# An antibody Fv against the Actinoplanes mRNA interferase MazF

The binder covers a patch of MazF formed by several strands, the loop joining two of them, nearby loops and a short stretch of helix. This surface mixes charged side chains with aromatic and aliphatic ones. All structures and binding effects described here come from computation, and none has been measured.

Target sequence: MKRGDVWVKSRLGHEYKVVVVGNDGLTATRPYVLVVPISDVTDPGLVQPVVADGDGSALGVAQIPRVGEVSKASLIKQSGVLAPASVEMVDMALRAALAL

Starting Fv: VH: QVQLVESGGGLVKPGGSLRLSCAASGFTFRRQSMSWVRQAPGKGLEWVGRILSKEIDSTTDYAAPVKGRFTFSRDDSKNTLYLQMSSLKTEDTALYYCTTGPIDFLDEGNIKSYWGQGTLVTVSS VL: DIQMTQSPSSLSASVGDRVTITCRASQSIGDELNWYQQKPGKAPKFLIYAASNLAGGVPSRFRGSGSGTDFTLTISSLQPEDFATYYCQQFVPGRSTFGQGTKVEIK

Predicted complex (target, then binder):
Amino acid sequence: MKRGDVWVKSRLGHEYKVVVVGNDGLTATRPYVLVVPISDVTDPGLVQPVVADGDGSALGVAQIPRVGEVSKASLIKQSGVLAPASVEMVDMALRAALAL
Amino acid sequence: QVQLVESGGGLVKPGGSLRLSCAASGFTFRRQSMSWVRQAPGKGLEWVGRILSKEIDSTTDYAAPVKGRFTFSRDDSKNTLYLQMSSLKTEDTALYYCTTGPIDFLDEGNIKSYWGQGTLVTVSS
Amino acid sequence: DIQMTQSPSSLSASVGDRVTITCRASQSIGDELNWYQQKPGKAPKFLIYAASNLAGGVPSRFRGSGSGTDFTLTISSLQPEDFATYYCQQFVPGRSTFGQGTKVEIK
Repeated sequence: MKRGDVWVKSRLGHEYKVVVVGNDGLTATRPYVLVVPISDVTDPGLVQPVVADGDGSALGVAQIPRVGEVSKASLIKQSGVLAPASVEMVDMALRAALAL
Repeated sequence: QVQLVESGGGLVKPGGSLRLSCAASGFTFRRQSMSWVRQAPGKGLEWVGRILSKEIDSTTDYAAPVKGRFTFSRDDSKNTLYLQMSSLKTEDTALYYCTTGPIDFLDEGNIKSYWGQGTLVTVSS
Repeated sequence: DIQMTQSPSSLSASVGDRVTITCRASQSIGDELNWYQQKPGKAPKFLIYAASNLAGGVPSRFRGSGSGTDFTLTISSLQPEDFATYYCQQFVPGRSTFGQGTKVEIK
């Protein structure tokens, strides 16, 4: 499980995709991981980068303000990885959201 | 407007087979996990299983009493969920509901879950 | 499988009463629990999600609480439309279980 990996998260009998954005070393040693949810629903008041997987298939928008820690046990399978350009967009959006 | 309409229920003898359908409308069906829940007459709700969204890969999970006898499938071109039942037993007699997972799951202020009205399956000799 | 024990099985109450229903999970489920209301001849209605959050359009007299293994649904002032059967539902990845239900009847 590494930064840029796309996983399926389980929640209340529902599933959705998340992208791993946490430091690989912390992710490897802890039962939790920092992720950003991916959704096909946009919030018109937020800038949310559109992201694609390594095959170029559209995944939706990365909901940067919802970055957070989740249990690895809630991640039921890996569904892919983000395209490198999408990782760059997520990086830029995270810096903007955190004023870094 | 979200609608779920179950059909295909009826009377069947033990050991028989039946195929239920759930026609869905009002949401993006391929992006949603779907579940079957049953309720025997005068009894409580019983989870039967679920099928993941097509977007993920349509993986299925079943409750122990039905595993190996029931098969879920989905046709996303027709917005339809199916339940194929085989080797039916009298204890499978129930009203069968199809239901969604949360449609707006990432907006927790608007989380909704929809149910059909059910289709009755009676397994009797 | 996680077993859900719901209590009581039934209760009788008057309009205006405070009603408390509990669910206990056989192992910790965090907050992965929903509550449903069902009236005779109707499909279940979504009431509470993630242990404590009201679904849209649900009156504020309903309150969910708890985490881990012990969960409570409270109706602070019972109304005539609240006479129904209530179910909890737990989720873990790949599985779900309902409690056996609590029937709330008019006294």

Binder residues carry the label VH or VL, and unlabelled residues belong to the target. Numbering runs sequentially along each chain rather than following an antibody scheme. Each design is built on the running best and compared with it, beginning with the starting Fv.

## Design 1: VH I56Y + VH F105N + VL N34I

Q: VH Ile56 in CDR-H2 rests on Val8, Glu15 and Lys17, VH Phe105 in CDR-H3 lies against His14 and Tyr16, and VL Asn34 grazes Leu12. Are these substitutions bad news for binding?

A: Yes, predicted binding suffers, and the starting Fv stays. VH Tyr56 misses Lys17, VH Asn105 finds no stable partner, and VL Ile34 adds little. Losing the ring beside His14 and Tyr16 may contribute.

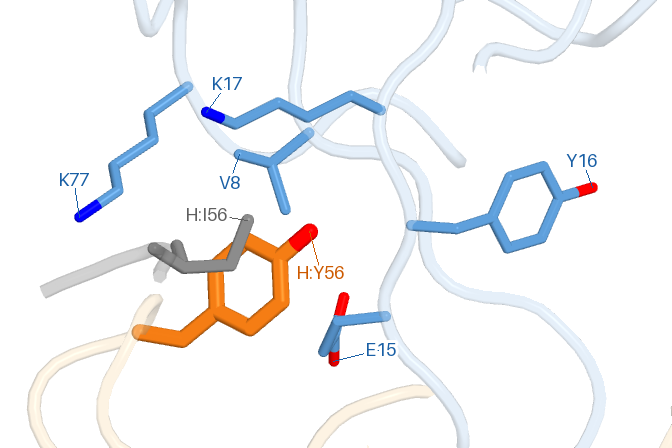
VH I56Y near Val8, Glu15 and Lys17, with the old side chain in gray, the new one in orange and target residues in blue. Throughout, dashed lines are the polar contacts of just the one model drawn; the description keeps to bonds found in a majority of the models.

## Design 2: VH I56N + VL F91Y

Q: VH Ile56 covers the strand residues Val8, Glu15 and Lys17, while VL Phe91 in CDR-L3 sits on Leu12 and Gly13. Does this pair strengthen the binder's hold?

A: No, predicted binding is much weaker, and the design is dropped. The complex cannot be placed reliably. Both substitutions bring polar groups to packing sites, a plausible but unconfirmed cause.

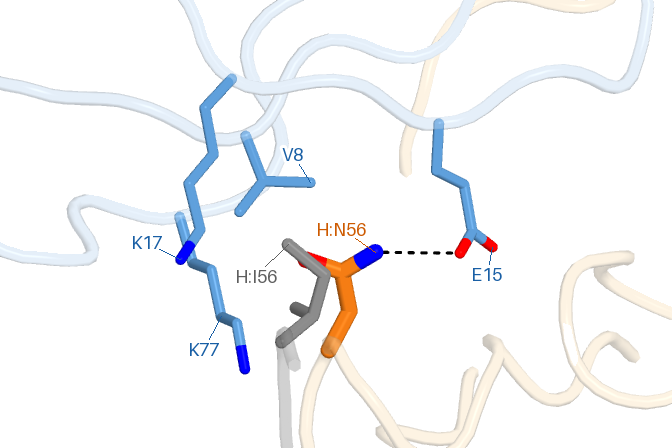
VH I56N beside Val8, Glu15, Lys17 and Lys77.

## Design 3: VL D31Q + VL E32I + VL A50L

Q: In CDR-L1, VL Asp31 and VL Glu32 form salt bridges with Arg11, and the glutamate also hydrogen-bonds to the Leu12 backbone. VL Ala50 brushes both target residues. What happens to binding?

A: Decline, and a steep one by prediction, so nothing is kept. No dependable binding arrangement emerges. Stripping both acids from around a positive arginine is a likely cause.

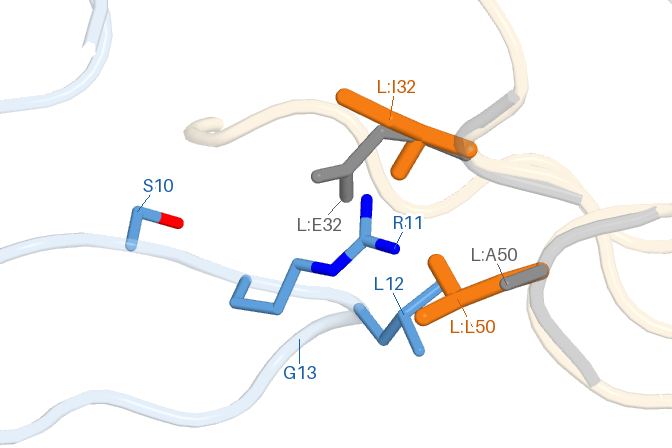
VL E32I and VL A50L near Arg11 and Leu12, with the variant laid onto the earlier design's pose.

## Design 4: VH F105H + VL D31N + VL L33G

Q: VH Phe105 contacts His14 and Tyr16, VL Asp31 pairs with Arg11, and VL Leu33 just reaches Leu12. Is the effect on affinity positive, negative or null?

A: Roughly null in the prediction, and the running best stands. The binder shifts: VH His105 and VL Gly33 make no lasting contact, and the Arg11 salt bridges disappear. New contacts may compensate, including VH Thr59 with Lys77, VL Phe46 with Leu12 and VL Val92 with Ala73.

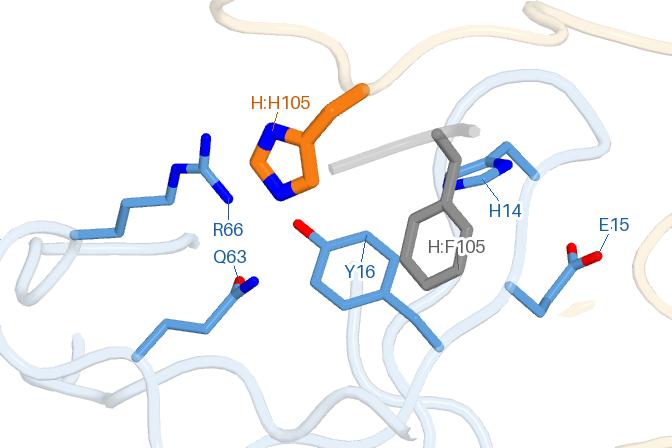
VH F105H near His14 and Tyr16.

## Design 5: VH L52M + VH L106F

Q: VH Leu52 leans on Glu15. VH Leu106 in CDR-H3 touches Tyr16 and Gln63 and makes a backbone hydrogen bond to Arg66. At a best estimate, does this pair strengthen, weaken or preserve binding?

A: Strengthens, by this prediction, and it becomes the running best. VH Met52 extends to Ile76. VH Phe106 keeps the hydrogen bond and nestles against Tyr16, Pro37 and Arg66, where a flat ring plausibly fits well. VH Thr59 also gains a hydrogen bond to Lys77. Neither substitution can be credited separately.

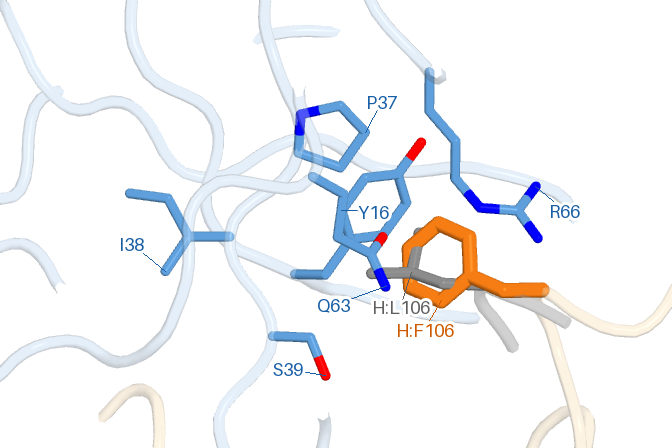
VH L106F among Tyr16, Pro37, Gln63 and Arg66.

## Design 6: VH M52L + VL V92L + VL P93T

Q: VH Met52 touches Glu15 and Ile76. In CDR-L3, VL Val92 has no regular partner and VL Pro93 rests on Ser10 and Ile76. Is changing all three bad news for binding?

A: No, good news: predicted binding rises, and this is the new running best. VL Leu92 reaches Ala73 on the helix, VL Thr93 only skims Ala73 and Ile76, and the restored VH Leu52 touches Glu15 alone. The added hydrophobic contact may help, and methionine at VH 52 appears dispensable.

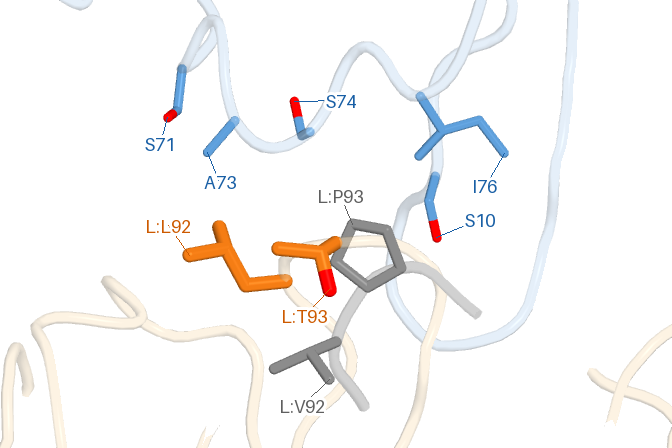
VL P93T and VL V92L near Ser10, Ala73 and Ile76.

## Design 7: VH E55K + VH G101V + VL G94K

Q: VH Glu55 lies against the like-charged Asp40. VH Gly101 grazes Gly13, and VL Gly94 grazes Ser10, Glu15 and Ile76. Do these substitutions strengthen the hold?

A: No, predicted binding falls sharply, and Design 6 stays. VH Lys55 bridges to Asp40, but VH Arg30 loses its own bridge there. VH Val101 meets Gly13 and VL Lys94 meets Ile76, while VH Phe105 leaves Arg11 and His14. Filling the glycine sites may disturb the loops.

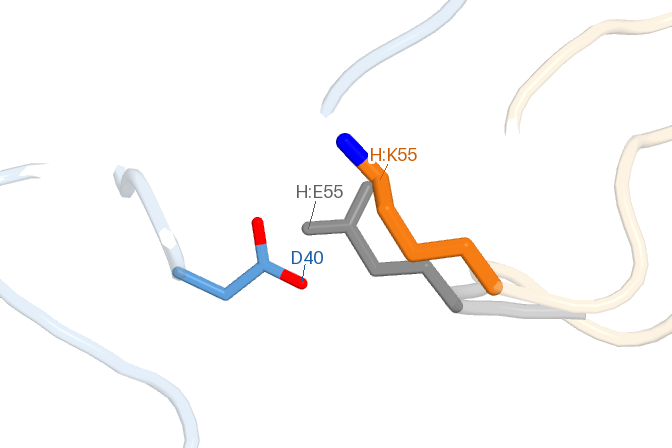
VH E55K beside Asp40.

## Design 8: VH R50T + VH F106W + VL E32K

Q: VH Arg50 lightly touches Glu15 and Ile76, VH Phe106 sits among Tyr16, Pro37 and Arg66, and VL Glu32 holds Arg11 and the Leu12 backbone. Which verdict describes the consequence?

A: Decline, predicted to be large, so the design is discarded. Its placement is too uncertain to read contacts from. A lysine facing Arg11 should be repelled, and tryptophan may be too bulky for its site.

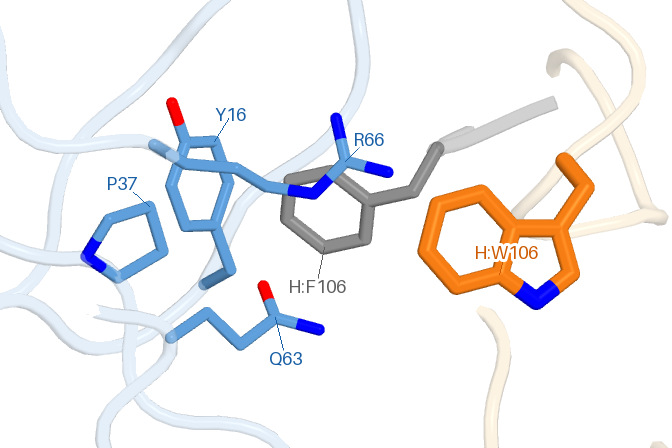
VH F106W near Tyr16, Pro37 and Arg66, with the variant laid onto the earlier design's pose.

## Design 9: VH I56F + VH G101V

Q: VH Ile56 now spans Val8, Glu15, Tyr16 and Lys17, and VH Gly101 sits lightly by Gly13. Is the effect on affinity positive, negative or null?

A: Negative, as modelled, and neither substitution is kept. VH Phe56 gains a backbone hydrogen bond to Lys77 but loses Tyr16, while VH Val101 presses on Gly13. The bridge from VH Arg30 to Asp40 breaks, and VH Phe105 leaves Arg11. The extra bulk may displace neighbouring contacts.

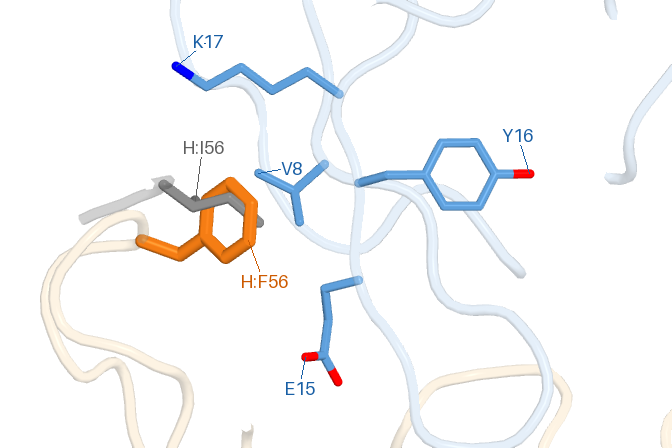
VH I56F against Val8, Glu15, Tyr16 and Lys17.

## Design 10: VH R30E + VL G94R

Q: VH Arg30 in CDR-H1 pairs with Asp40, and VL Gly94 lies close to Ser10, Glu15 and Ile76. Would you expect stronger, weaker or preserved binding?

A: Far weaker, by this prediction, so the running best is unchanged. No trustworthy complex is obtained. The new glutamate probably repels Asp40, and arginine may not fit where glycine sat.

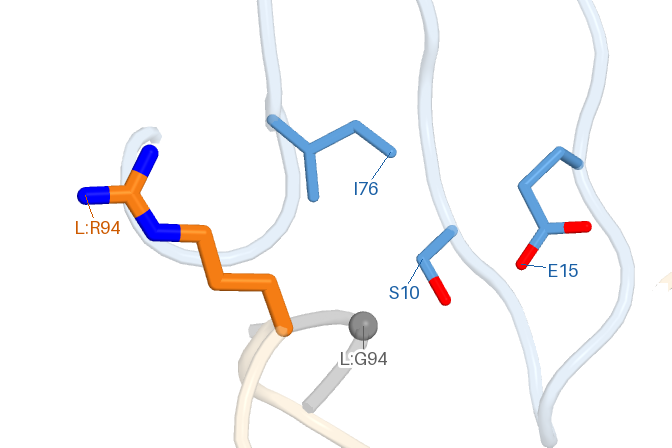
VL G94R near Ser10, Glu15 and Ile76.

## Design 11: VH R31S + VH E55K

Q: VH Arg31 bridges to Asp40 and leans on Val41, while VH Glu55 sets its negative charge beside Asp40. Is this pair bad news for binding?

A: No, the predicted news is neutral, and Design 6 stays. VH Lys55 bridges to Asp40, VH Ser31 merely brushes His14, and VH Arg30 loses its bridge. Backbone hydrogen bonds appear from VH Pro102 to His14 and from VL Phe91 to Ser10. Asp40 seems to swap positive partners without net benefit.

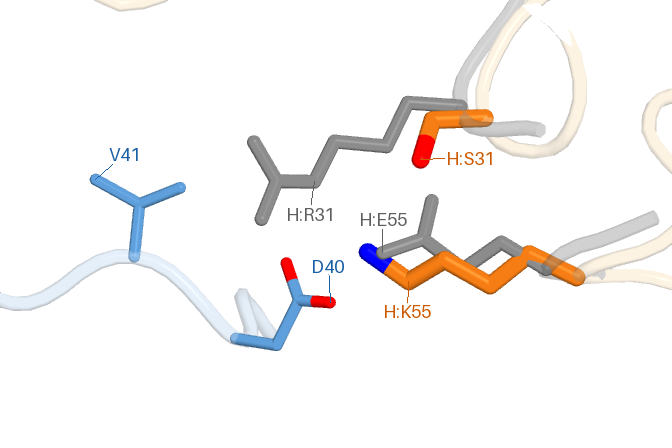
VH E55K and VH R31S near Asp40 and Val41.

## Design 12: VH T59D + VH P102S

Q: VH Thr59 hydrogen-bonds to Lys77, and VH Pro102 skims Leu12, Gly13 and His14. Does this pair tighten the hold?

A: No, predicted binding weakens, and the pair is set aside. VH Asp59 bridges to Lys77, but VH Asp57 stops doing so. VH Ser102 only grazes His14, and VH Arg30 releases Asp40. The new bridge appears merely to replace an old one, and losing proline may loosen CDR-H3.

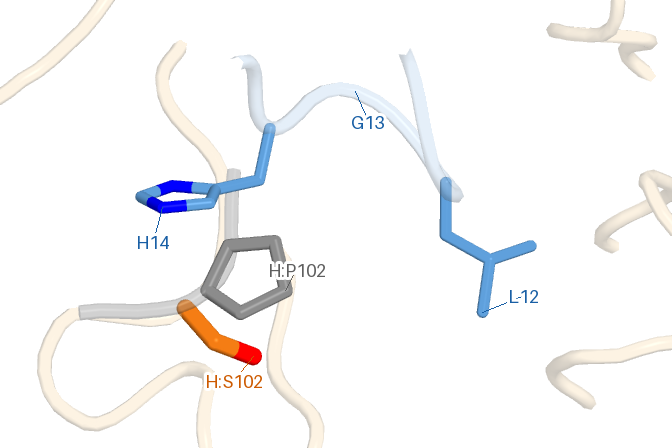
VH P102S beside Leu12, Gly13 and His14.

## Design 13: VH L52Y + VL Y49T

Q: VH Leu52 rests on Glu15, and the framework residue VL Tyr49 has a slight contact with Leu12. What follows for binding?

A: Decline, a large one in the model, and the design is dropped. VH Tyr52 touches Glu15 and Ile76, while VL Thr49 stays marginal. VH Glu55 trades Asp40 for a bridge with Lys17, and VH Arg30 also leaves Asp40. The ring may push CDR-H2 aside, though the contacts do not clearly explain so large a drop.

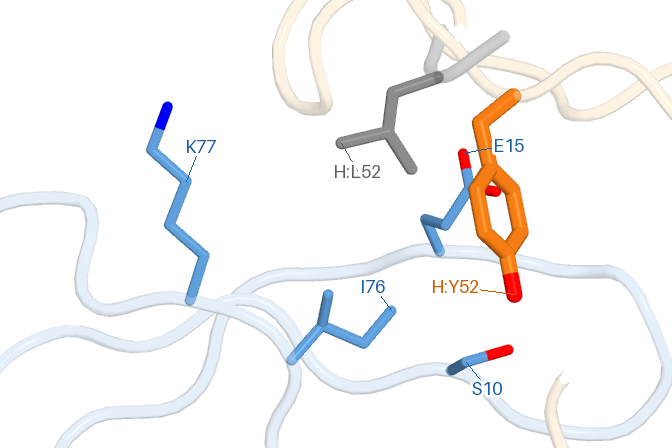
VH L52Y near Glu15 and Ile76.

## Design 14: VL D31N + VL G94R

Q: VL Asp31 pairs with Arg11, and VL Gly94 brushes Ser10, Glu15 and Ile76. Is the effect on affinity positive, negative or null?

A: Strongly negative by prediction, with no reliable placement, so neither is kept. VL D31N is tolerated in Design 4, albeit in a shifted complex, whereas VL G94R also appears in the poorly scoring Design 10. Suspicion therefore leans toward the arginine.

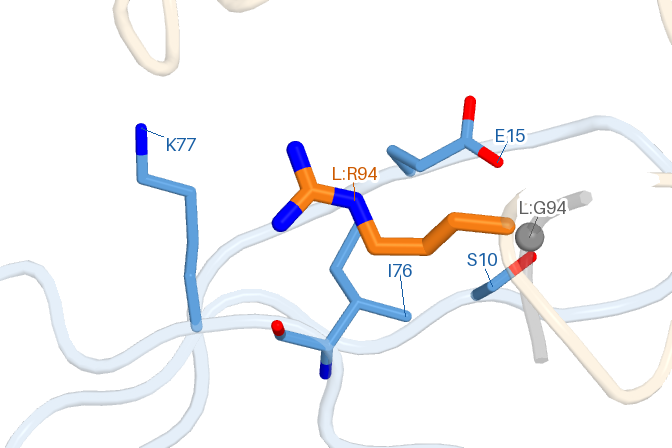
VL G94R near Ser10, Glu15 and Ile76, with the variant laid onto the earlier design's pose.

## Design 15: VH E55K + VH I56F + VH F105E

Q: VH Glu55 adjoins Asp40, VH Ile56 covers Val8 and Glu15 through Lys17, and VH Phe105 contacts Arg11, His14 and Tyr16. What is your best estimate: stronger, weaker or preserved binding?

A: Much weaker, as computed, and Design 6 stays. VH Lys55 bridges to Asp40, but VH Arg30 and VH Arg31 both let go. VH Phe56 keeps the strand contacts and adds a backbone hydrogen bond to Lys77. VH Glu105 finds no partner, and VH Phe106 stops packing against Arg66. These losses probably outweigh the gains.

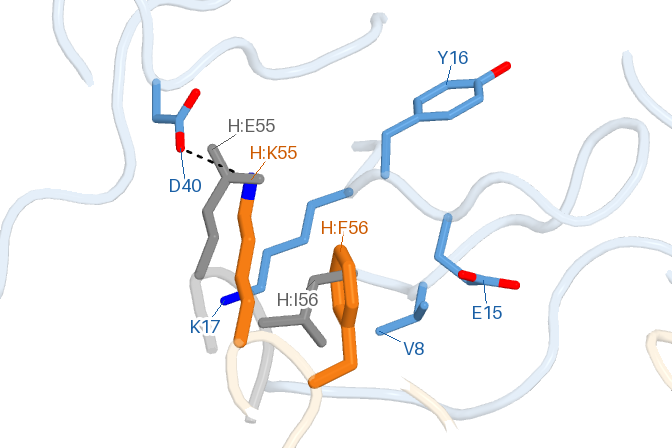
VH I56F and VH E55K near Val8, Glu15, Lys17 and Asp40.

## Design 16: VH L52K + VH F105A + VL D31W

Q: VH Leu52 touches Glu15, VH Phe105 lies across Arg11, His14 and Tyr16, and VL Asp31 pairs with Arg11. Are these substitutions bad news for binding?

A: Yes, predicted binding suffers badly, and the design is discarded. The model settles on no credible arrangement. Lysine could in principle pair with Glu15, but removing both a ring and an acid around Arg11 likely costs more.

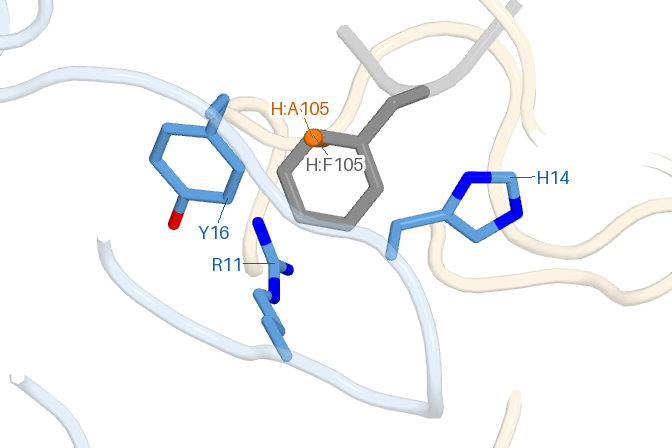
VH F105A near Arg11, His14 and Tyr16.

## Design 17: VH E108R + VL D31E + VL G94L

Q: VH Glu108 has no consistent target contact, VL Asp31 bridges to Arg11, and VL Gly94 skims Ser10, Glu15 and Ile76. Do these substitutions strengthen the hold?

A: No, predicted binding is far weaker, and none is kept. VH Arg108 remains unengaged, and VL Glu31 loses Arg11 despite keeping its charge. VL Leu94 contacts Glu15 and Ile76. Since lysine, arginine and leucine at VL 94 all accompany large drops, this site may need glycine's small size or flexibility.

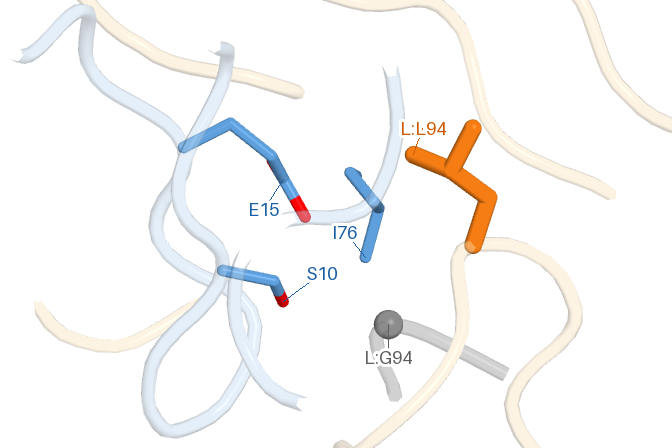
VL G94L beside Ser10, Glu15 and Ile76.

## Design 18: VH F106Y + VH E108I + VL E32D

Q: VH Phe106 contacts Tyr16, Pro37 and Arg66, VH Glu108 has no fixed partner, and VL Glu32 holds Arg11 and the Leu12 backbone. What is the binding consequence?

A: None to speak of in the prediction, so the running best stands. VH Tyr106 keeps Pro37 and Arg66 but loses Tyr16 and the backbone hydrogen bond. VH Ile108 stays unengaged, and the shorter VL Asp32 retains only the bond to Leu12. A new backbone hydrogen bond from VL Phe91 to Ser10 may offset these losses.

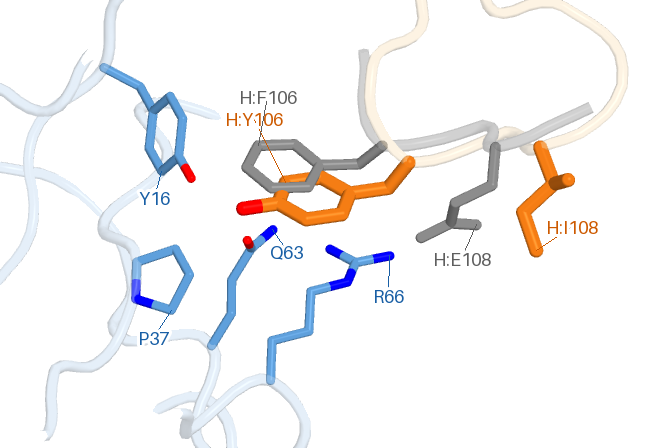
VH F106Y and VH E108I, shown with Tyr16, Pro37, Gln63 and Arg66.

## The overall best design

Design 6 is the best overall, differing from the start by VH L106F + VL V92L + VL P93T. Its predicted binding is far better than that of the starting Fv, and its interface is modelled with confidence.

Final Fv: VH: QVQLVESGGGLVKPGGSLRLSCAASGFTFRRQSMSWVRQAPGKGLEWVGRILSKEIDSTTDYAAPVKGRFTFSRDDSKNTLYLQMSSLKTEDTALYYCTTGPIDFFDEGNIKSYWGQGTLVTVSS VL: DIQMTQSPSSLSASVGDRVTITCRASQSIGDELNWYQQKPGKAPKFLIYAASNLAGGVPSRFRGSGSGTDFTLTISSLQPEDFATYYCQQFLTGRSTFGQGTKVEIK

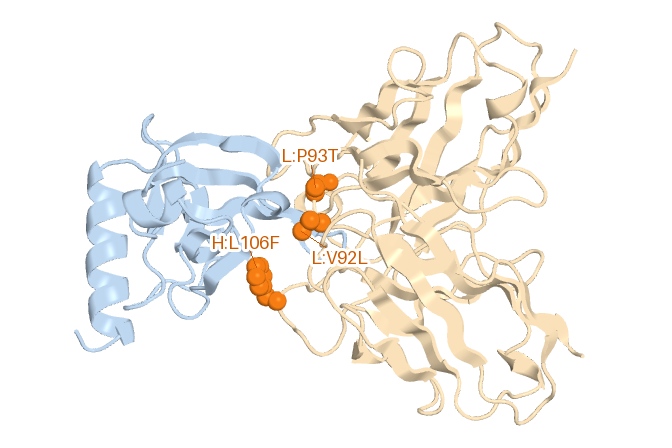
The whole final complex, with the target in pale blue, the binder in pale orange and side chains that differ from the start as orange spheres.

## What this target wants from a binder

The predictions favor hydrophobic packing flanked by complementary charges, though the role of each position is inferred from substitutions made in groups. Phenylalanine at VH 105 covers Arg11, His14 and Tyr16, and at VH 106 it covers Tyr16, Pro37 and Arg66, where tyrosine seems tolerable. Medium aliphatic side chains suit VH 52 and VH 56 over the strands. VL Phe91 covers Leu12 and Gly13, and VL Leu92 reaches Ala73.

Among polar contacts, the favored arrangement sets VL Asp31 and VL Glu32 against Arg11, VH Arg30 and VH Arg31 against Asp40, VH Asp57 and VH Thr59 against Lys77, and VH Ser33 against Glu15.

The predictions argue against enlarging VL Gly94 or VH Gly101, placing rings at VH 52 or VH 56, putting small or acidic residues at VH 105, and replacing VL Glu32 with a hydrophobic or positive residue. They also give no support to adding a salt bridge to Asp40 or Lys77, where each new partner displaces an existing one.